Scientist: A methionine lies at the centre of the site on our target, a YlbF family regulator from Clostridia, and both helices of a 67-residue minibinder reach it.

The target sequence is MNIYDTAHKLAEEIRKSDECVHLAELRERAYADETNRLLLDEYKRLQVQLQMSMVGAAGEMPSEDMQRFQQLASLLYMNSDVQAYLMAEMQMQKTLADIFKILTEAAGIRFDVPEKP

The starting binder is SELERVFRRFFEAFDRYEELFEDFKNGRGGDLKELGDLYLEVHHAFRQVVRYVMEALEELEERRRRR

Modelled complex:
């Protein structure tokens, strides 16, 4: 089996994993309610917007967007289906980061010191 | 290395998020404002992991072509 066949097998194992199946179920439940869907959509839009503006932002008072994001977080995490979905999504990111680390170490690219200007 | 530091930052941010989430879920307190802040931090750190992995792979591929 070549490395590409193995990579496809890994992708299939991820797709069939309890973690991935559970995430899909949790997403369905979290988005089932119209109000929660609208709040989640806004939360995700603000998350992307705030994430992009984090470059250079440090230790300042929260903006209106940040205050709104925090308000949405308070509402969303009070709902057990929504909080479970948000945590499962974060767990998937950790799983991917773990896999990325394994792959980069195997390829021998982890420790060349970057040249600096 | 920068790659090691980027991975470490992500895992540390995730661990803090997970810990606060579990405290809130189990009724041991937890500030939902802080949970939102950590959510953003984890997403930002993950984006940096992806960015640096892609840059490192491109650098490795260039080294292979030169050989």
């Amino acid at each position: 089996m070549n490395i590409y066949d193995t990579a496809h097998k890994l992708a299939e194992e991820i797709r069939k994993s309890d973690e991935c199946v559970h995430l899909a179920e949790l997403r369905e439940r979290a988005y089932a309610d119209e109000t929660n869907r609208l709040l989640l959509d806004e939360y995700k839009r603000l998350q992307v917007q705030l994430q992009m503006s984090m470059v250079g932002a440090a230790g300042e008072m929260p903006s209106e967007d940040m205050q709104r994001f925090q308000q949405l977080a308070s509402l969303l995490y009070m709902n057990s289906d929504v909080q479970a979905y948000l945590m499962a999504e974060m767990q998937m990111q950790k799983t991917l980061a773990d896999i990325f680390k394994i792959l980069t170490e195997a390829a021998g690219i982890r420790f060349d010191v970057p040249e600096k200007p | 290395s920068e790659l090691e530091r980027v991975f470490r930052r992500f895992f540390e941010a995730f661990d803090r998020y997970e810990e606060l989430f579990e405290d809130f879920k189990n009724g041991r307190g937890g500030d939902l404002k802080e949970l939102g802040d950590l959510y953003l931090e984890v997403h930002h750190a993950f984006r940096q992991v992806v960015r640096y992995v892609m840059e490192a792979l491109e650098e490795l591929e260039e080294r292979r072509r030169r050989r």

How certain are the results?

Colleague: Every structure and every shift in binding is a computed prediction, unchecked by experiment. Each round alters the template, the best design so far.

Scientist: What does R8D/H44F do?

Colleague: It ranks about level with the start. Binder position 8, in helix 1, has no lasting contact with either side chain. In helix 2, Phe44 keeps histidine's contact with target Met54 and adds Val55, to no evident benefit.

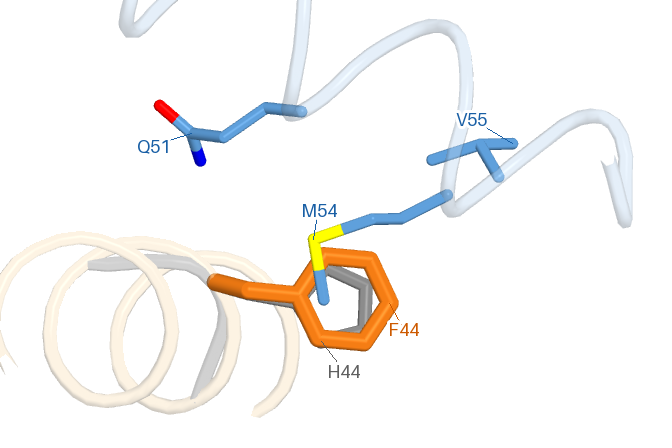
H44F beside target Gln51, Met54 and Val55, with the old side chain gray, the new one orange and target residues blue. Throughout, dashed lines are the polar contacts of just the one model drawn; the discussion ignores those that don't recur across predictions.

Scientist: And L57I/L60Q, near the end of helix 2?

Colleague: Predicted binding is essentially unchanged. Binder Ile57 meets target Ile109 as leucine does, while Gln60 trades that nonpolar contact for a hydrogen bond to the backbone of target Gly108.

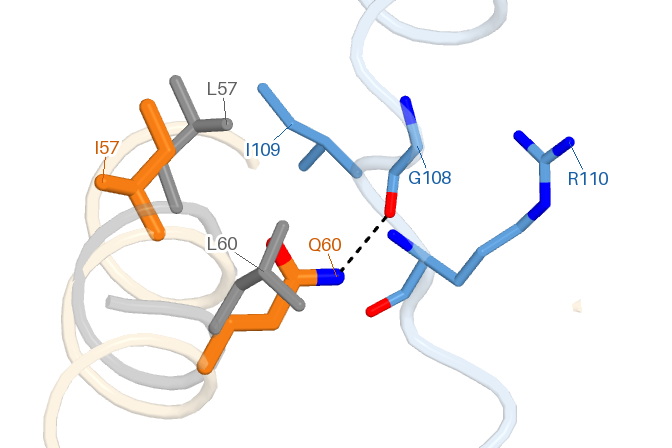
L57I/L60Q near target Gly108, Ile109 and Arg110, with the old binder laid onto the new pose.

Scientist: What about D37V/V42T?

Colleague: It ranks higher and becomes the template. Binder Val37 rests against target Gln70, to which aspartate was hydrogen-bonded, and Thr42 keeps valine's contact with the central Met90. Binder Leu40 also gains target Gln51 and Met54. Shedding a charge may help helix 2 settle, but neither substitution can claim the credit alone.

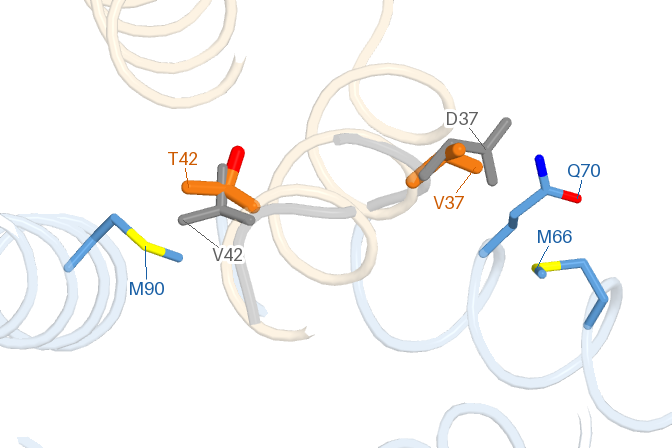
D37V/V42T with target Met66, Gln70 and Met90.

Scientist: Next comes F11M/T42V.

Colleague: That pair is predicted to bind far more weakly. Binder Phe11, in helix 1, lies across target Lys94, Ala97 and Asp98, whereas methionine reaches only Lys94. Val42 still touches target Met90, so the lost ring is the likelier cause.

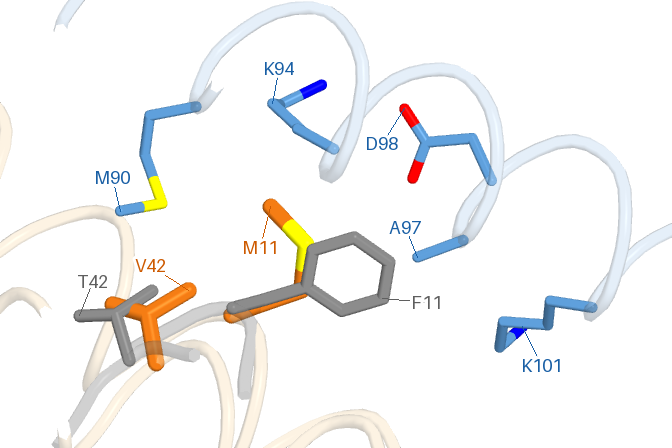
F11M/T42V with target Met90, Lys94, Ala97 and Asp98.

Scientist: How does E4Y/E18R fare?

Colleague: Its rank hardly moves. Binder Tyr4 reaches Phe111 and Pro114 in the target's tail, where glutamate has no steady partner, but binder Leu3 leaves target Thr104. Arg18 touches target Met87 just as glutamate does, despite the reversed charge.

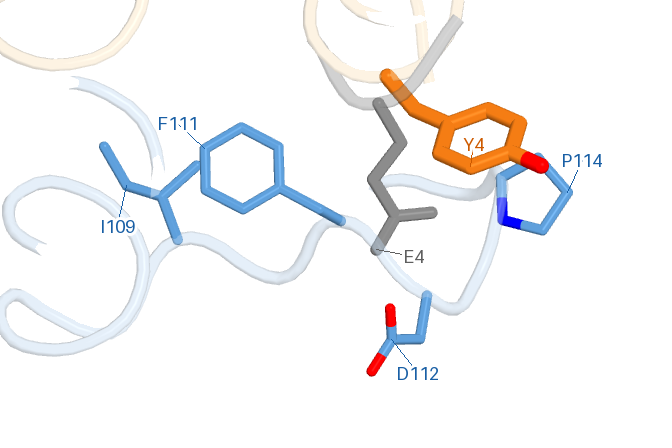
E4Y beside target Phe111, Asp112 and Pro114.

Scientist: And S1D/T42V?

Colleague: It ranks alongside the template. Asp1 brings the binder's previously unengaged tip near the like charge of target Asp112, and Val42 stays against target Met90. Since T42V is tolerated here, F11M looks more responsible for the earlier drop.

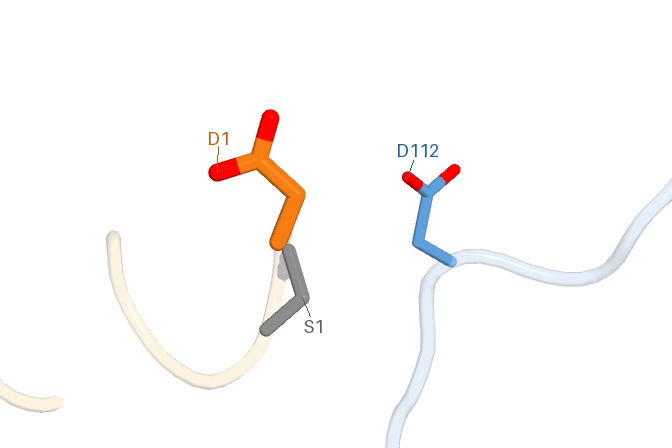
S1D near target Asp112.

Scientist: What happens with Y39P/L40Q in helix 2?

Colleague: It is predicted to destabilize the complex severely. Binder Tyr39 fits among target Tyr43, Gln47, Leu86 and Met90 and hydrogen-bonds to Glu89; proline only grazes that surface and may distort the helix. Binder Leu40 occupies a largely nonpolar pocket lined by target Leu50, Met54, Met66 and Phe69, and the polar Gln40 loses the methionines. Either could be costly.

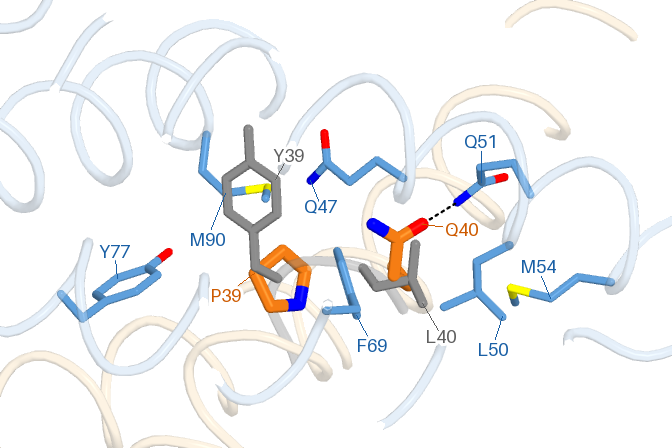
Y39P/L40Q with target Gln47, Leu50, Phe69, Tyr77 and Met90.

Scientist: Then Y17I/G36V?

Colleague: That ranks lower. Binder Tyr17, in helix 1, hydrogen-bonds to target Tyr77 and leans on it, Met87 and Met90; isoleucine retains only Met90. Binder Val36 gains target Phe69 and Gln70, but may crowd helix 2, since binder Tyr39 loses its bond to target Glu89.

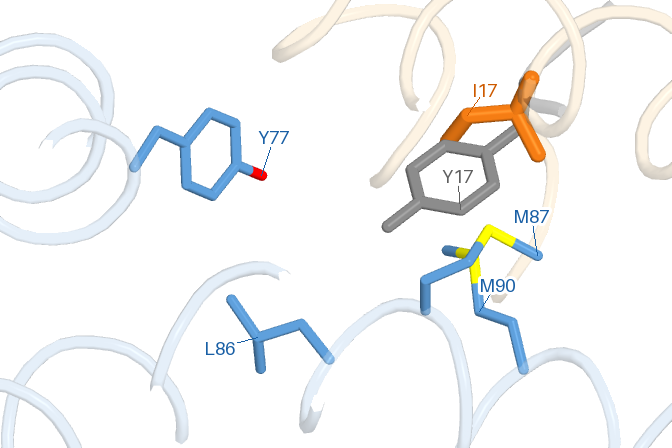
Y17I with target Tyr77, Met87 and Met90.

Scientist: What of L3N/F10H in helix 1?

Colleague: No real change in binding is predicted. Binder Asn3 meets target Arg110 instead of Thr104. Binder Phe10 covers target Gln93, Lys94 and Ala97, and histidine keeps just Lys94, though its flat ring may be an adequate stand-in.

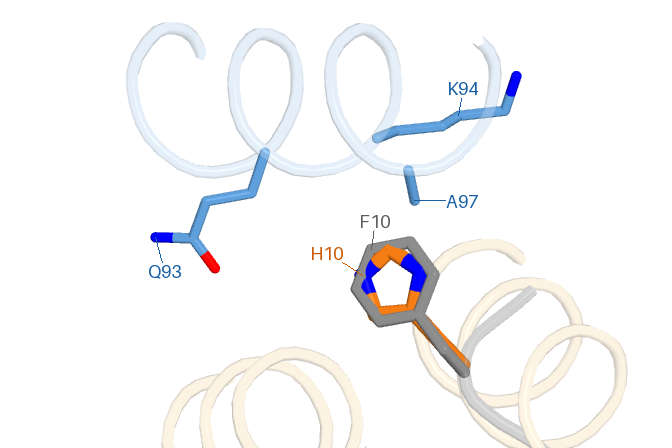
F10H with target Gln93, Lys94 and Ala97.

Scientist: And F10V/L32M?

Colleague: This design is predicted to bind more weakly. Binder Met32, early in helix 2, preserves leucine's contacts with target Ser74, Tyr77 and Met78. Val10 merely brushes target Ala97, which suggests it is too short to replace a ring.

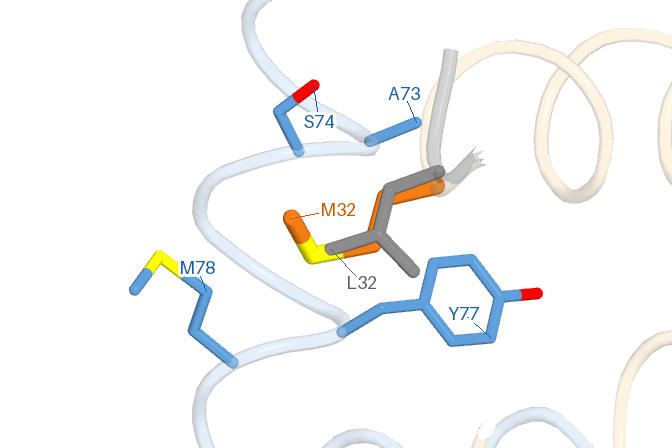
L32M with target Ser74, Tyr77 and Met78.

Scientist: How about L40F/L60M?

Colleague: It ranks below the template. Binder Phe40 touches the same target residues as leucine, and Met60 picks up target Ile109, so their contacts don't explain the decline. Perhaps the ring fits the pocket awkwardly; nearby, binder His43 loses its hydrogen bond to target Gln93.

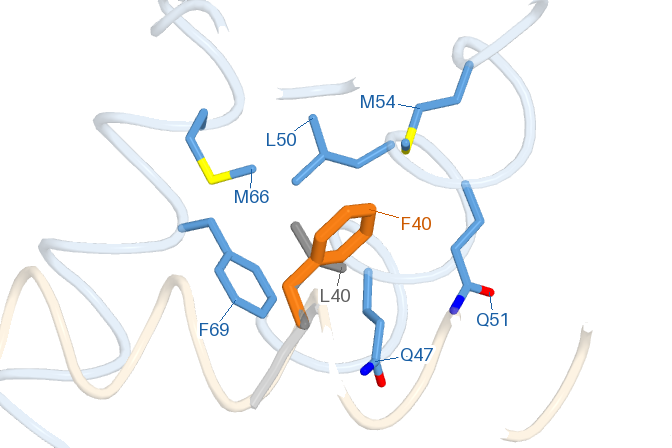
L40F among target Leu50, Met54, Met66 and Phe69.

Scientist: What does Y17I/E18V give?

Colleague: A complex predicted to be less stable. Binder Ile17 loses target Tyr77 and only skims Met87 and Met90, while Val18 and binder Phe14 draw away from Met87. Both designs with Ile17 decline, which points to the missing tyrosine without isolating it.

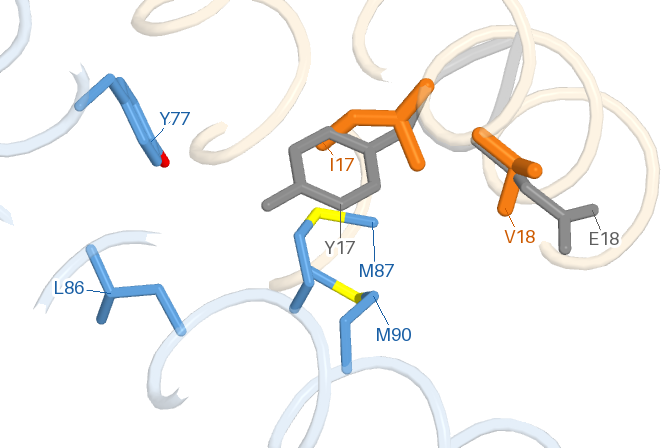
Y17I/E18V with target Tyr77, Met87 and Met90.

Scientist: And F10S/L40K?

Colleague: It ranks far lower. The binder's placement is too uncertain to read new contacts. Serine removes the ring beside target Ala97, and lysine would bring a charge to the pocket around target Leu50 and Phe69, both plausible penalties.

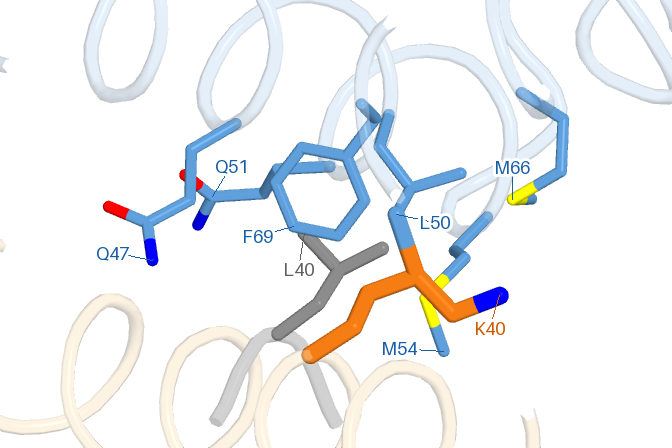
L40K with target Leu50, Met54, Met66 and Phe69.

Scientist: Where does F7M/V53I land?

Colleague: About even with the template. In helix 1, binder Met7 keeps phenylalanine's contacts with target Phe100 and Lys101. In helix 2, Ile53 adds target Phe100 to Thr104. This patch seems to accept different nonpolar shapes.

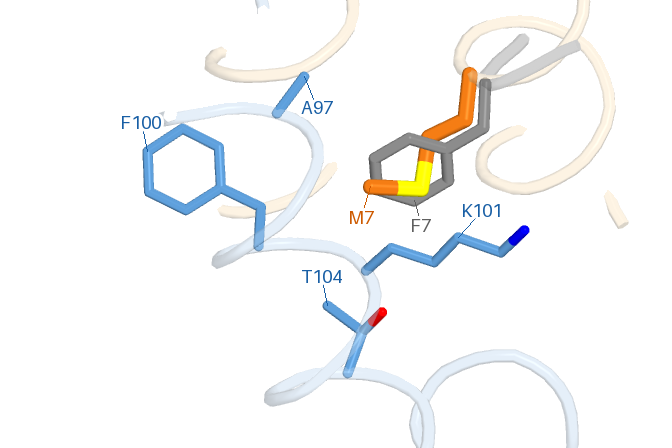
F7M with target Phe100, Lys101 and Thr104.

Scientist: What about F14Q/L40H?

Colleague: Much weaker binding is predicted. Binder Phe14, in helix 1, spans target Met87, Met90, Gln91 and Lys94. Glutamine hydrogen-bonds to the Met90 backbone but gives up Met87 and Gln91. Binder His40 loses target Gln47, Gln51 and Met54 while gaining Met61. Both substitutions put polar groups on greasy surfaces, and a new salt bridge from binder Glu18 to target Lys94 doesn't rescue the design.

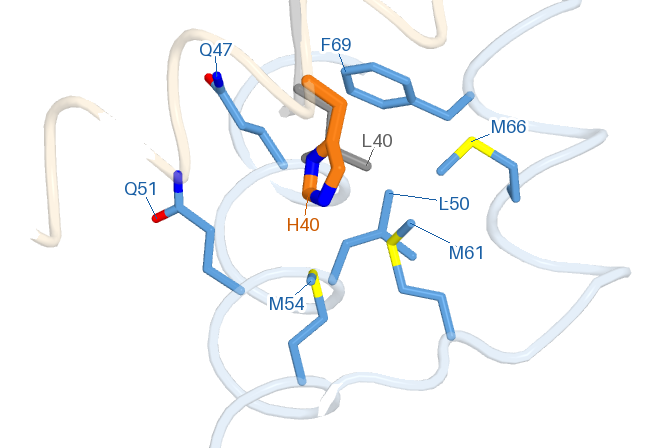
L40H with target Leu50, Met61, Met66 and Phe69.

Scientist: And E4I/F11W?

Colleague: The rank stays much the same. Binder Ile4 reaches target Phe111 and Asp112. Trp11 exchanges phenylalanine's contacts for a hydrogen bond to target Asp98 and a contact with Lys101, so another aromatic side chain seems acceptable there.

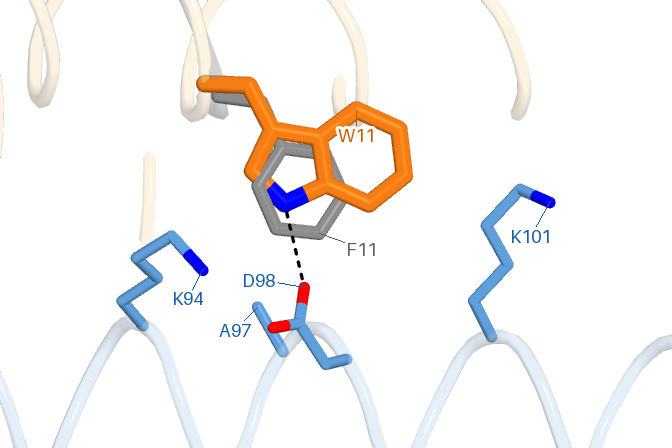
F11W with target Lys94, Ala97, Asp98 and Lys101.

Scientist: How does Y17R/K33V do?

Colleague: It is predicted to destabilize the complex greatly. Binder Arg17 still reaches target Met87 and Met90 but loses Tyr77, and binder Phe14 and Glu18 lose Met87. In helix 2, Val33 touches target Gln70 as lysine does. Suspicion falls on position 17, where a charge probably suits the methionines poorly.

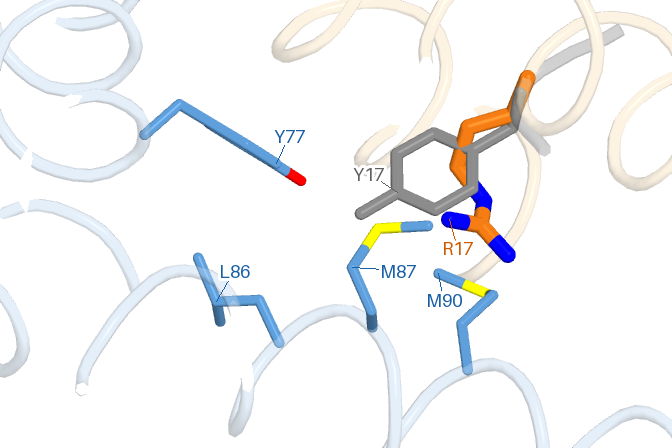
Y17R with target Tyr77, Met87 and Met90.

Scientist: And F11Y/L32P?

Colleague: It is predicted to bind more tightly and becomes the template. Binder Tyr11 swaps phenylalanine's nonpolar contacts for a hydrogen bond to target Asp98, a natural partner for its hydroxyl. Pro32 keeps only target Ser74, while binder Phe24 regains target Met78. Proline is often comfortable at the start of a helix, so either substitution may contribute.

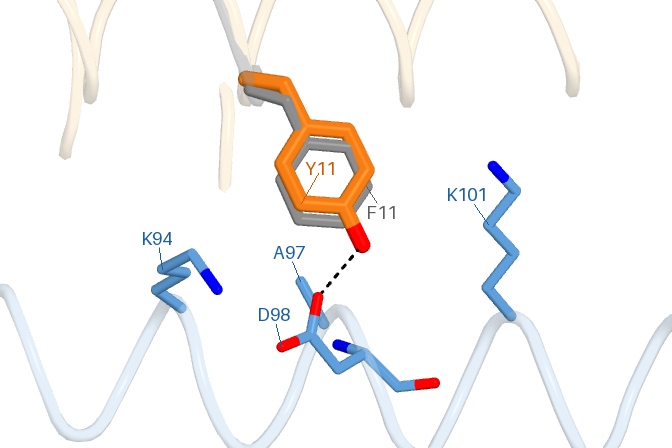
F11Y with target Lys94, Ala97, Asp98 and Lys101.

Scientist: What does P32G/H43Q do?

Colleague: It ranks about the same as the new template. Binder Gly32 makes only glancing contact around target Ser74, suggesting that bulk is dispensable there. Binder Gln43 keeps histidine's hydrogen bond to target Gln93, loses the one to Gln47 and touches Met90.

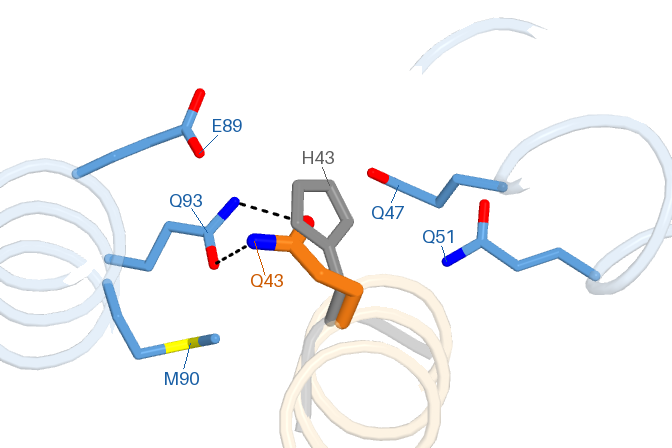
H43Q with target Gln47, Met90 and Gln93.

Scientist: Which design is best overall?

Colleague: The one carrying F11Y/L32P/D37V/V42T. It ranks far higher than the start, and its interface is predicted with confidence.

Its sequence is SELERVFRRFYEAFDRYEELFEDFKNGRGGDPKELGVLYLETHHAFRQVVRYVMEALEELEERRRRR

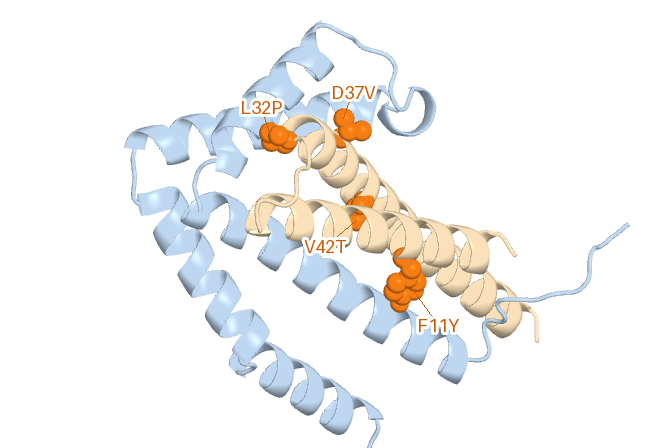
The whole final complex, with the target pale blue, the binder pale orange and side chains that differ from the start as orange spheres.

Scientist: So what does this target want from a binder?

Colleague: The predictions favor an aromatic face on binder helix 1: a ring at 10 near target Lys94, tyrosine at 11 toward Asp98, phenylalanine at 14 over Met87 and Met90, and tyrosine at 17 bonded to Tyr77. On helix 2, they favor Tyr39 reaching target Glu89, and Leu40 in the pocket by target Leu50, Met66 and Phe69. The best design also has proline at 32, valine at 37, threonine at 42 and a hydrogen-bonding side chain at 43. Because substitutions come in pairs, these individual preferences are inferences.

The predictions argue against small side chains at binder position 10, methionine at 11, a polar residue at 14, losing either tyrosine at 17 or 39, and polar, charged or bulkier residues at 40. Extra contacts from the binder's ends to the target's tail bring no clear predicted gain.